How does a nanobody grip a surface where small helix residues, an exposed strand backbone and a charged arginine lie side by side? This site on holo-[acyl-carrier-protein] synthase from Agrobacterium fabrum calls for covering nonpolar atoms without stranding polar ones. All structures and binding outcomes here come from computation, not from measurement.

Target sequence: MIIGLGSDLIDIRRVEKSIERFGERFTHRCFTDIERAKSDGRKNRAASYAKRFAAKEACSKALGTGLANGVFWKDMGVVNLPGGKPTMILTNGAGARLAAMLPAGHRANIHLTITDDFPYAQAFVIIEALPVNG

Starting nanobody, numbered sequentially rather than by an antibody scheme: QVQLQESGGGLVQAGGSLRLSCAASGSSISNSIDGWYRQAPGKQRELVAAIFPDGRTLYANSVKGRFTISRDNAANTVYLQMNSLKPEDTAVYYCNVFSISSSADHYSYWGQGTQVTVSS

Folding the sequences together gives this model.
């Protein structure tokens, strides 16, 4: 069953300006090591960061908290599964929030799609609760 | 397949203390998020305290300075020390263990709950 839904649309240029102004202070504060490694290796580095920034915003809306109540940027990490499919892992305060949303005997699968069409980046997040192996 | 057993609940006078325990079996809790949640009648379940794999903690504002979460990895047990208890702390307290698989599945395991009642 679906237990959370969120989306976000962001201007890539705003993320680019934050990177230019603050550099690693911004990228280390908001992005995991995996996200930075992925984005820093891309031709369009700013778009890659912007999509991940939008994913975190979308995820925070799907959690129903926004970036508040112990839910911080780095707690919502974009990762790629084998074959390249993006998803998210929720740690720390975001993990604690997701735990509270899950019914007994359930696990969560996080569906993420990210896209960009300059100057915009967009993310869509669905949190699905599934029975743990019966 | 993690199983959780809470204990330590009961009736206590306002200003008193209780210590809750949650013994886990079936898997180690050292690399999980371990937490205490509570639900009062007619209210939503809320986070009380969580302890993370790196040992950092998170508390609800309503319990900061009064409650302390801790974990004993050797005993595979998480604790909640509750001091200066107030009538508004009355609820069923649930232990939770939360972990992430290598395939990015998020697992959440709940105990059966233990009643805490704080009389005025």
């Amino acid at each position: 069953m679906i237990i959370g839904l969120g989306s976000d649309l962001i201007d890539i240029r705003r993320v680019e300006k934050s990177i230019e102004r603050f550099g690693e202070r911004f990228t280390h504060r908001c992005f995991t090591d995996i996200e930075r490694a992925k984005s820093d290796g891309r031709k369009n580095r700013a778009a890659s960061y912007a999509k991940r920034f939008a994913a975190k915003e979308a995820c925070s809306k799907a959690l129903g908290t926004g970036l508040a109540n112990g839910v911080f940027w780095k707690d919502m990490g974009v990762v790629n599964l084998p074959g390249g499919k993006p998803t998210m892992i929720l740690t720390n305060g975001a993990g604690a929030r997701l735990a509270a949303m899950l019914p007994a005997g359930h696990r969560a699968n996080i569906h993420l799609t990210i896209t960009d069409d300059f100057p915009y980046a967009q993310a869509f997040v669905i949190i699905e609760a599934l029975p743990v192996n019966g | 397949q993690v199983q959780l057993q809470e204990s330590g609940g009961g009736l206590v006078q306002a200003g008193g203390s209780l210590r809750l325990s949650c013994a886990a079996s079936g898997s180690s809790i050292s690399n999980s998020i371990d937490g205490w949640y509570r639900q009062a009648p007619g209210k939503q379940r809320e986070l009380v305290a969580a302890i993370f794999p790196d040992g950092r903690t998170l508390y609800a504002n309503s319990v900061k300075g009064r409650f302390t979460i801790s974990r004993d990895n050797a005993a595979n047990t998480v604790y909640l020390q509750m001091n200066s208890l107030k009538p508004e702390d009355t609820a069923v307290y649930y232990c939770n263990v939360f972990s992430i698989s290598s395939s990015a599945d998020h697992y959440s395991y709940w105990g059966q709950g233990t009643q805490v009642t704080v009389s005025s």

The first mutant carries S108->W and Y109->S in the binder's CDR3 loop. S108 hydrogen-bonds to the backbone of target A99 and rests against target L102, while Y109 grazes target V132. The variant is predicted to be a severely compromised binder. It has no reliable placement, perhaps because tryptophan is too large for the serine's space.

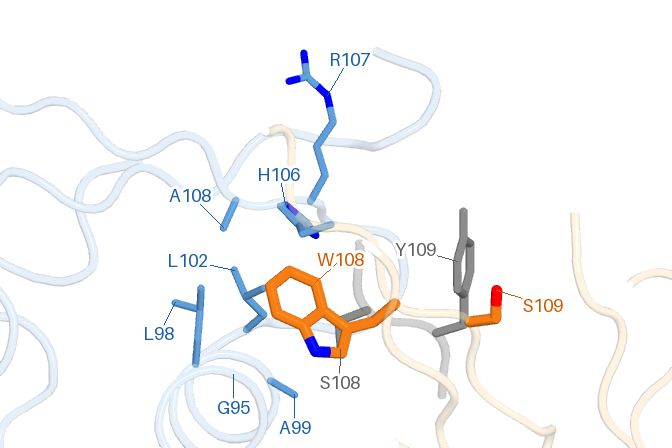
S108->W and Y109->S near target A99 and L102, with old side chains gray, new ones orange and target residues blue. Here and below, any dashes link polar atoms that lie close in one sampled model; the description keeps to bonds found in a majority of the models.

Let's talk about D105->G with H106->Q. Binder D105 forms a salt bridge with target R107. Binder H106 nestles among target I89, L90, L98 and I110 and hydrogen-bonds to the target backbone at L90 and A108. The pair badly hurts predicted binding. No convincing complex emerges, plausibly because both a charge pair and a fitted ring disappear.

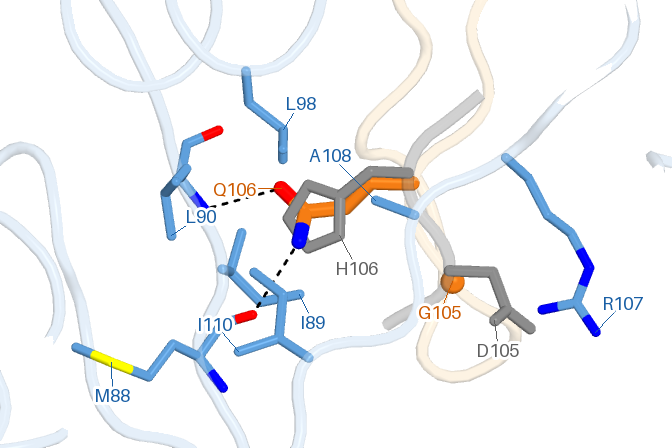
H106->Q and D105->G beside target L90, L98 and R107.

F98->I and Y107->F alter two binder aromatics, the first covering target G95, L98 and A99, the second target R107 and V132. The computed result is a large loss against the baseline, which is the best design so far. The binding geometry is uncertain, so contacts cannot tell us why.

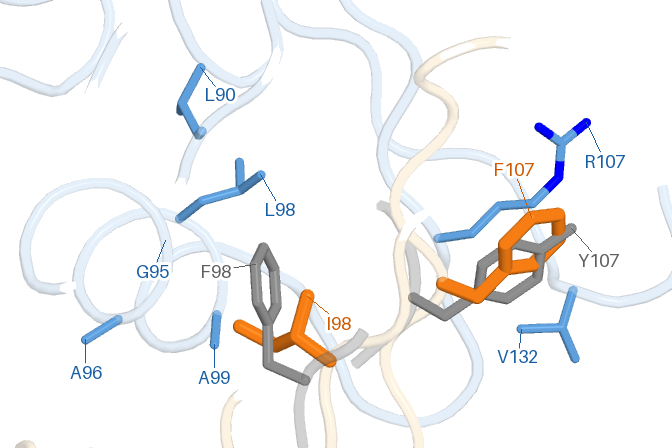
F98->I and Y107->F with target G95, A99 and R107.

Next come F52->I, R56->S, N96->Y and Y107->L. Binder F52 and R56 meet target N92, N96 brushes target A99, and Y107 leans on target R107. Relative to the baseline, this mutant is expected to bind far worse. It finds no dependable position, and any of the four could be responsible.

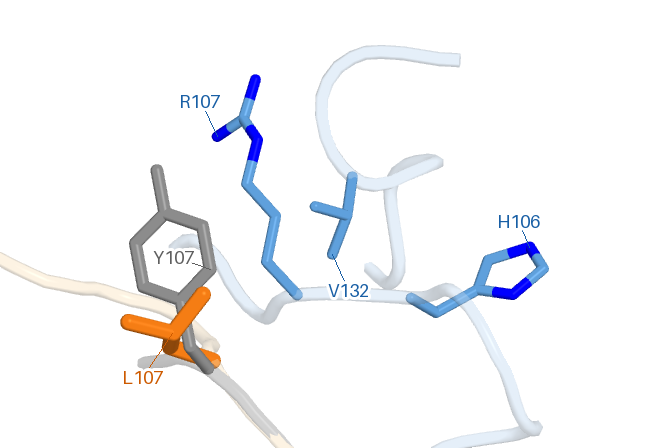
Y107->L overlaid on the earlier pose, near target R107 and V132.

R56->D, F98->Y, A104->Y and Y107->M replace the binder's partners for target N92, the helix and R107, plus an alanine skimming the target strand around M88. The variant behaves as a much weaker binder in the model. Its placement is unresolved, though crowding by the new tyrosines is one possibility.

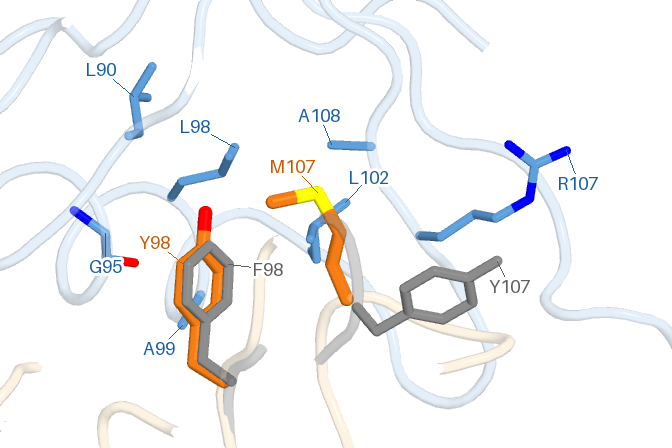
F98->Y and Y107->M overlaid on the earlier pose, near target L98 and R107.

Consider F52->L with H106->R, which replace binder rings lying against target N92 and L90 respectively. They sharply reduce predicted binding. No clear pose results; a long, charged arginine may sit poorly among the target's leucines.

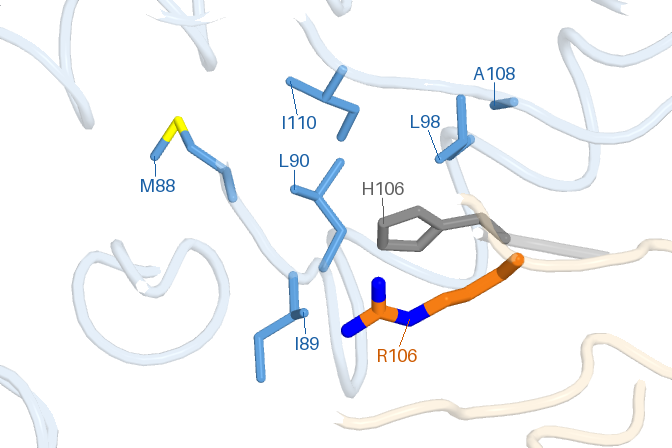
H106->R overlaid on the earlier pose, among target L90, L98 and I110.

I33->L changes a CDR1 residue touching target T91, N92 and G95, and S108->A removes the hydroxyl bonded to target A99. The computed result is a gain over the baseline. Binder L33 trades target T91 for A96, and binder A108 fits against target A99 and L102. Better nonpolar fit along the helix may outweigh the lost hydrogen bonds, including that from binder R56 to target N92. Both substitutions enter the baseline.

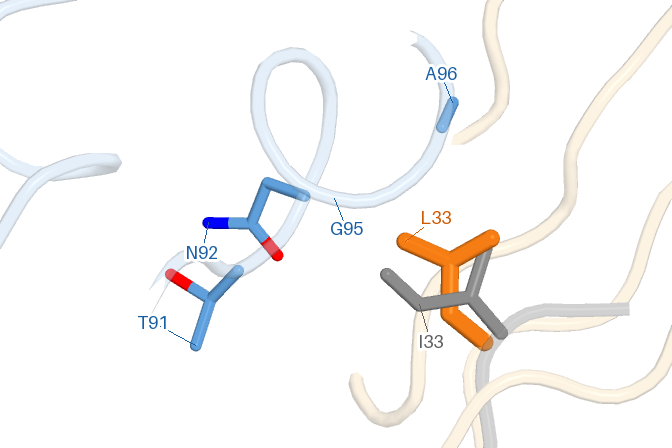
I33->L beside target T91, N92, G95 and A96.

A50->T and H106->F alter a light contact with target A96 and the histidine bonded to target L90. Relative to the new baseline, the mutant is predicted to bind far worse. It cannot be placed reliably. Phenylalanine keeps a ring but offers no side-chain hydrogen bond, which may contribute.

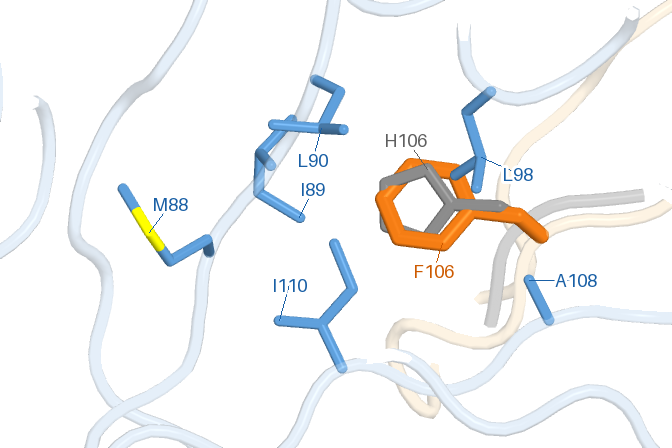
H106->F among target I89, L90 and L98.

I100->V, D105->R, H106->R and Y107->G rework the CDR3 stretch that contacts target I89, L90, R107 and V132. The variant is modelled as a greatly impaired binder. With no trustworthy structure, repulsion between binder R105 and target R107 is only one suspect.

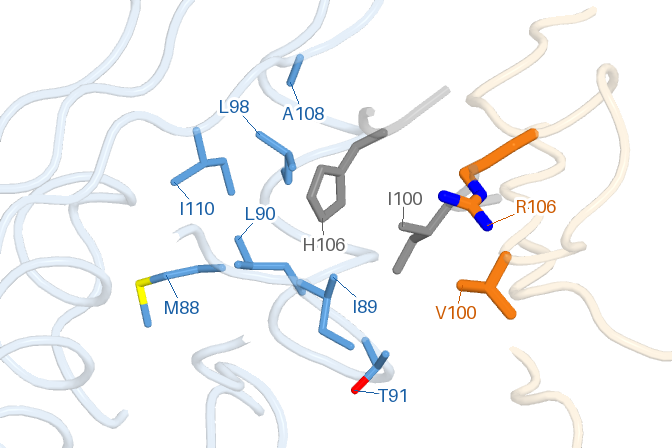
H106->R and I100->V overlaid on the earlier pose, near target I89 and L90.

Now take L33->V and H106->W, at binder positions facing target N92, G95 and A96, and the niche beside target L90. Predicted binding suffers heavily. No settled pose appears, possibly because tryptophan overfills the niche.

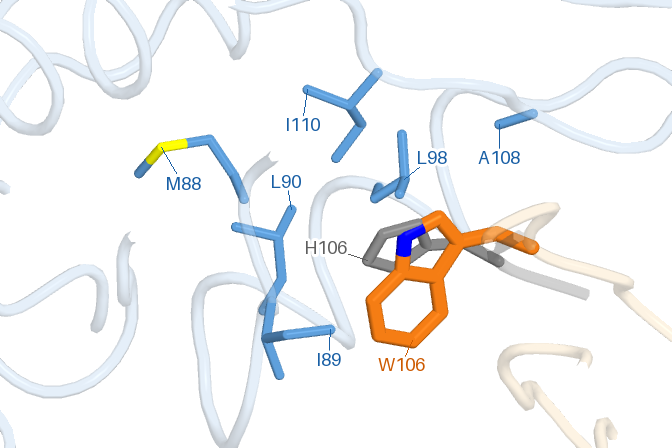
H106->W among target L90, L98 and I110.

F98->L replaces the ring over target G95, L98 and A99, while S103->T alters a glancing contact with target L81. The computed result is near parity, and the baseline stays. The new leucine still reaches target G95 and A99, though not L98, and threonine remains peripheral. An aromatic ring therefore seems dispensable here.

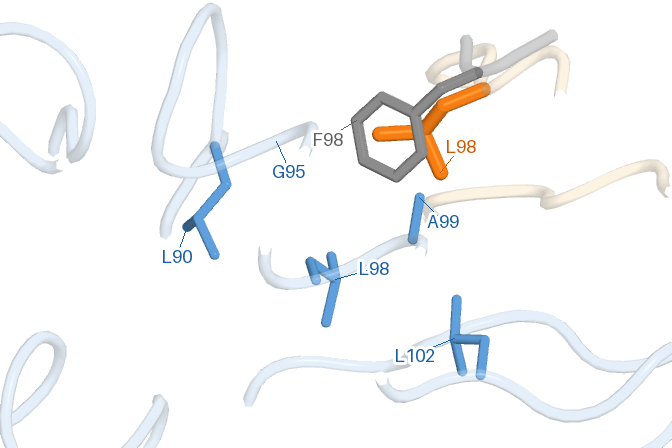
F98->L against target G95, L98 and A99.

S103->G and H106->I replace the binder serine that skims target L81 and the histidine lodged among target I89, L90, L98 and I110. Relative to the baseline, this mutant is predicted to bind far worse. Its position on the target is uncertain. Isoleucine is nonpolar like those neighbors, but it has neither histidine's flat ring nor its hydrogen-bonding nitrogens, which may account for the loss.

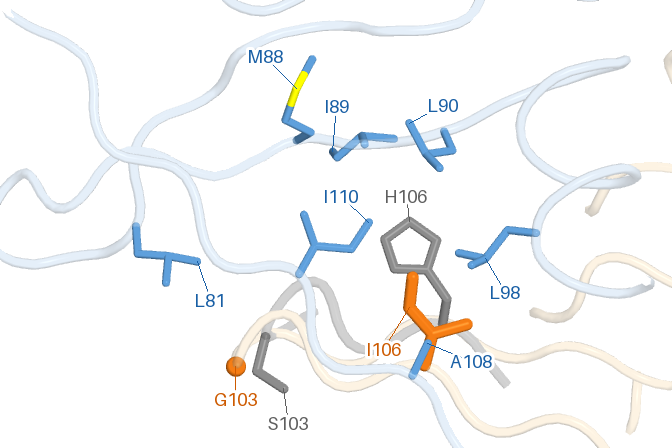
H106->I and S103->G near target L81, L90 and L98.

H106->Y and A108->G change the histidine at the target strand and the binder methyl against target A99 and L102. The variant is modelled as a weaker binder than the baseline. Tyrosine hydrogen-bonds to the backbone of target M88 and L90, but glycine makes little contact, and binder L33, L58 and I100 each lose a partner. New hydrogen bonds apparently fail to repay the looser packing.

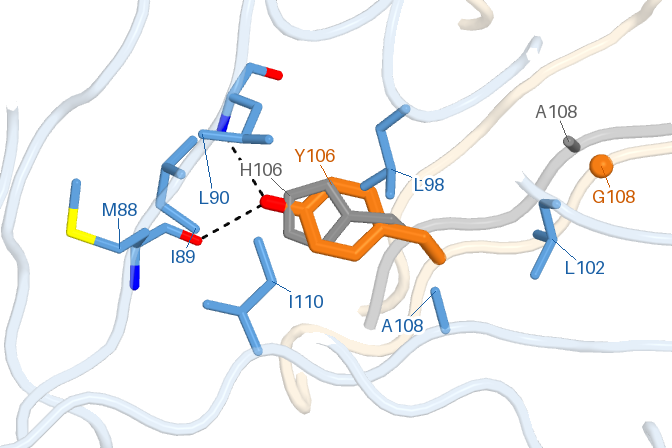
H106->Y and A108->G near target M88, L90 and L102.

L58->D, I100->P, D105->E and A108->D replace residues touching target G70, I89, R107 and A99 respectively. The variant is predicted to be a far poorer binder. It adopts another pose, in which binder D58 pairs with target R29 and binder D108 with target K17 and R21. Placing charges at nonpolar contacts probably disfavors the original arrangement.

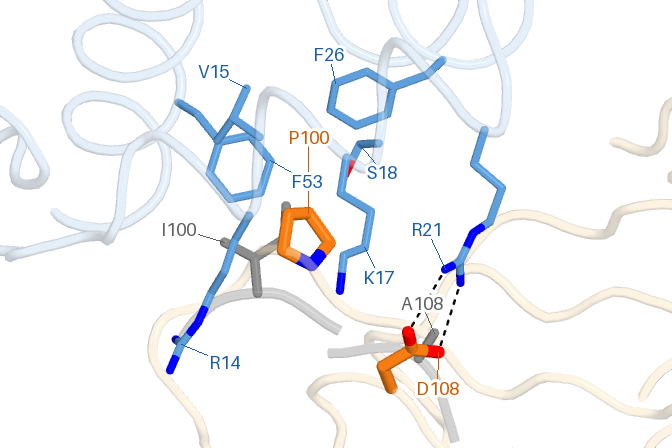
I100->P and A108->D near target R14, K17, R21 and F53, with the old binder overlaid on the new pose.

Let's turn to D34->T, S99->E, S103->D and D105->E. Binder D34 and S99 have no stable target contact, S103 grazes target L81, and D105 pairs with target R107. The set helps predicted binding, and all four join the baseline. Binder E105 keeps the salt bridge and also hydrogen-bonds to target N109, while binder H106 gains a bond to the backbone of target A108. Glutamate's extra reach is a plausible cause, though it is not tested alone; the other three add no contacts.

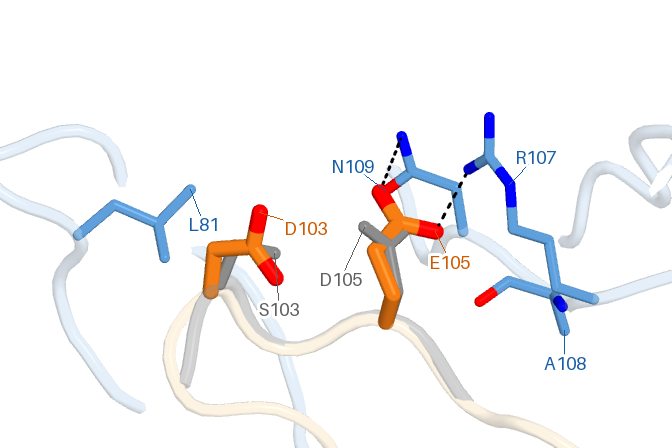
D105->E and S103->D with target L81, R107 and N109.

L33->V and L58->I introduce beta-branched side chains where binder leucines meet the target helix and target G70. The computed result is a loss relative to the baseline. Valine misses target G95, isoleucine leaves target G70, and the newly gained hydrogen bonds of binder E105 and H106 disappear. Leucine's shape may help seat the whole interface.

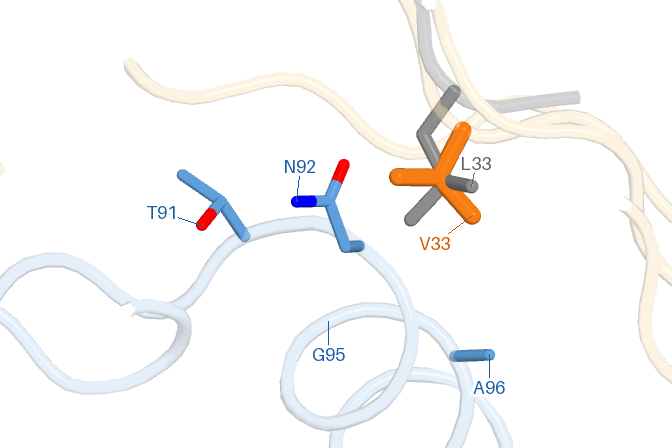
L33->V beside target N92, G95 and A96.

T34->N, R56->G, F98->L and E105->P affect two binder residues with little or no contact, the ring on the target helix, and the partner of target R107 and N109. Against the baseline, this mutant is expected to bind far worse. The pose changes, moving binder L98 onto target I89, and proline has no steady partner. Losing the salt bridge and constraining the loop are likely contributors.

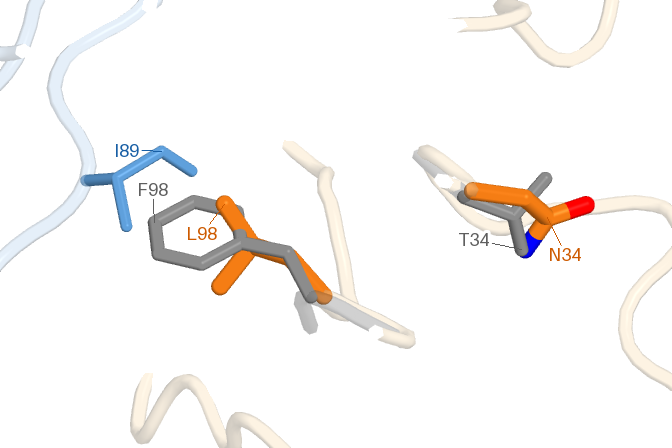
F98->L and T34->N near target I89, with the old binder overlaid on the new pose.

The best design overall carries I33->L, D34->T, S99->E, S103->D, D105->E and S108->A. It is predicted to bind far better than the start, with a confidently modelled interface.

Final sequence: QVQLQESGGGLVQAGGSLRLSCAASGSSISNSLTGWYRQAPGKQRELVAAIFPDGRTLYANSVKGRFTISRDNAANTVYLQMNSLKPEDTAVYYCNVFEISSDAEHYAYWGQGTQVTVSS

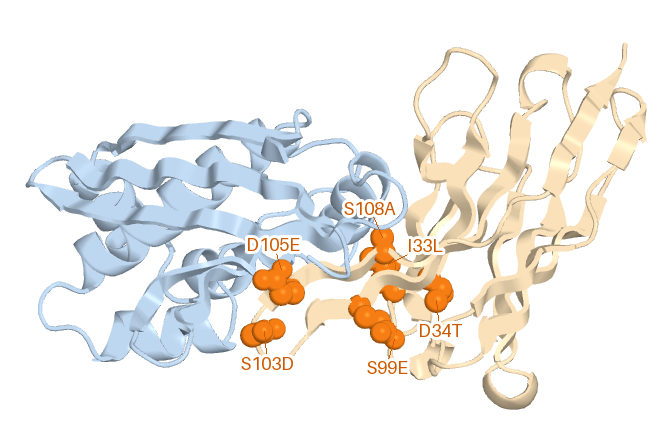
The whole final complex, with the target pale blue, the binder pale orange and side chains that differ from the start as orange spheres.

The predictions favor a binder centered on histidine 106, which combines nonpolar packing with hydrogen bonds to the target's backbone. Every mutant replacing it fares worse, although each carries other substitutions too. Beside it they favor an acid at binder position 105, with glutamate reaching both target R107 and N109, and retention of binder Y107 against that arginine.

Along the target helix, the favored binder residues are leucine at 33, a small alanine at 108, and phenylalanine or possibly leucine at 98, supported by framework Y37, L47 and W110. Binder F52, L58 and I100 complete the nonpolar contacts. The predictions argue against bulk, charge or glycine at binder position 108, against losing the acid at 105, and against assuming that similar hydrophobic side chains are interchangeable.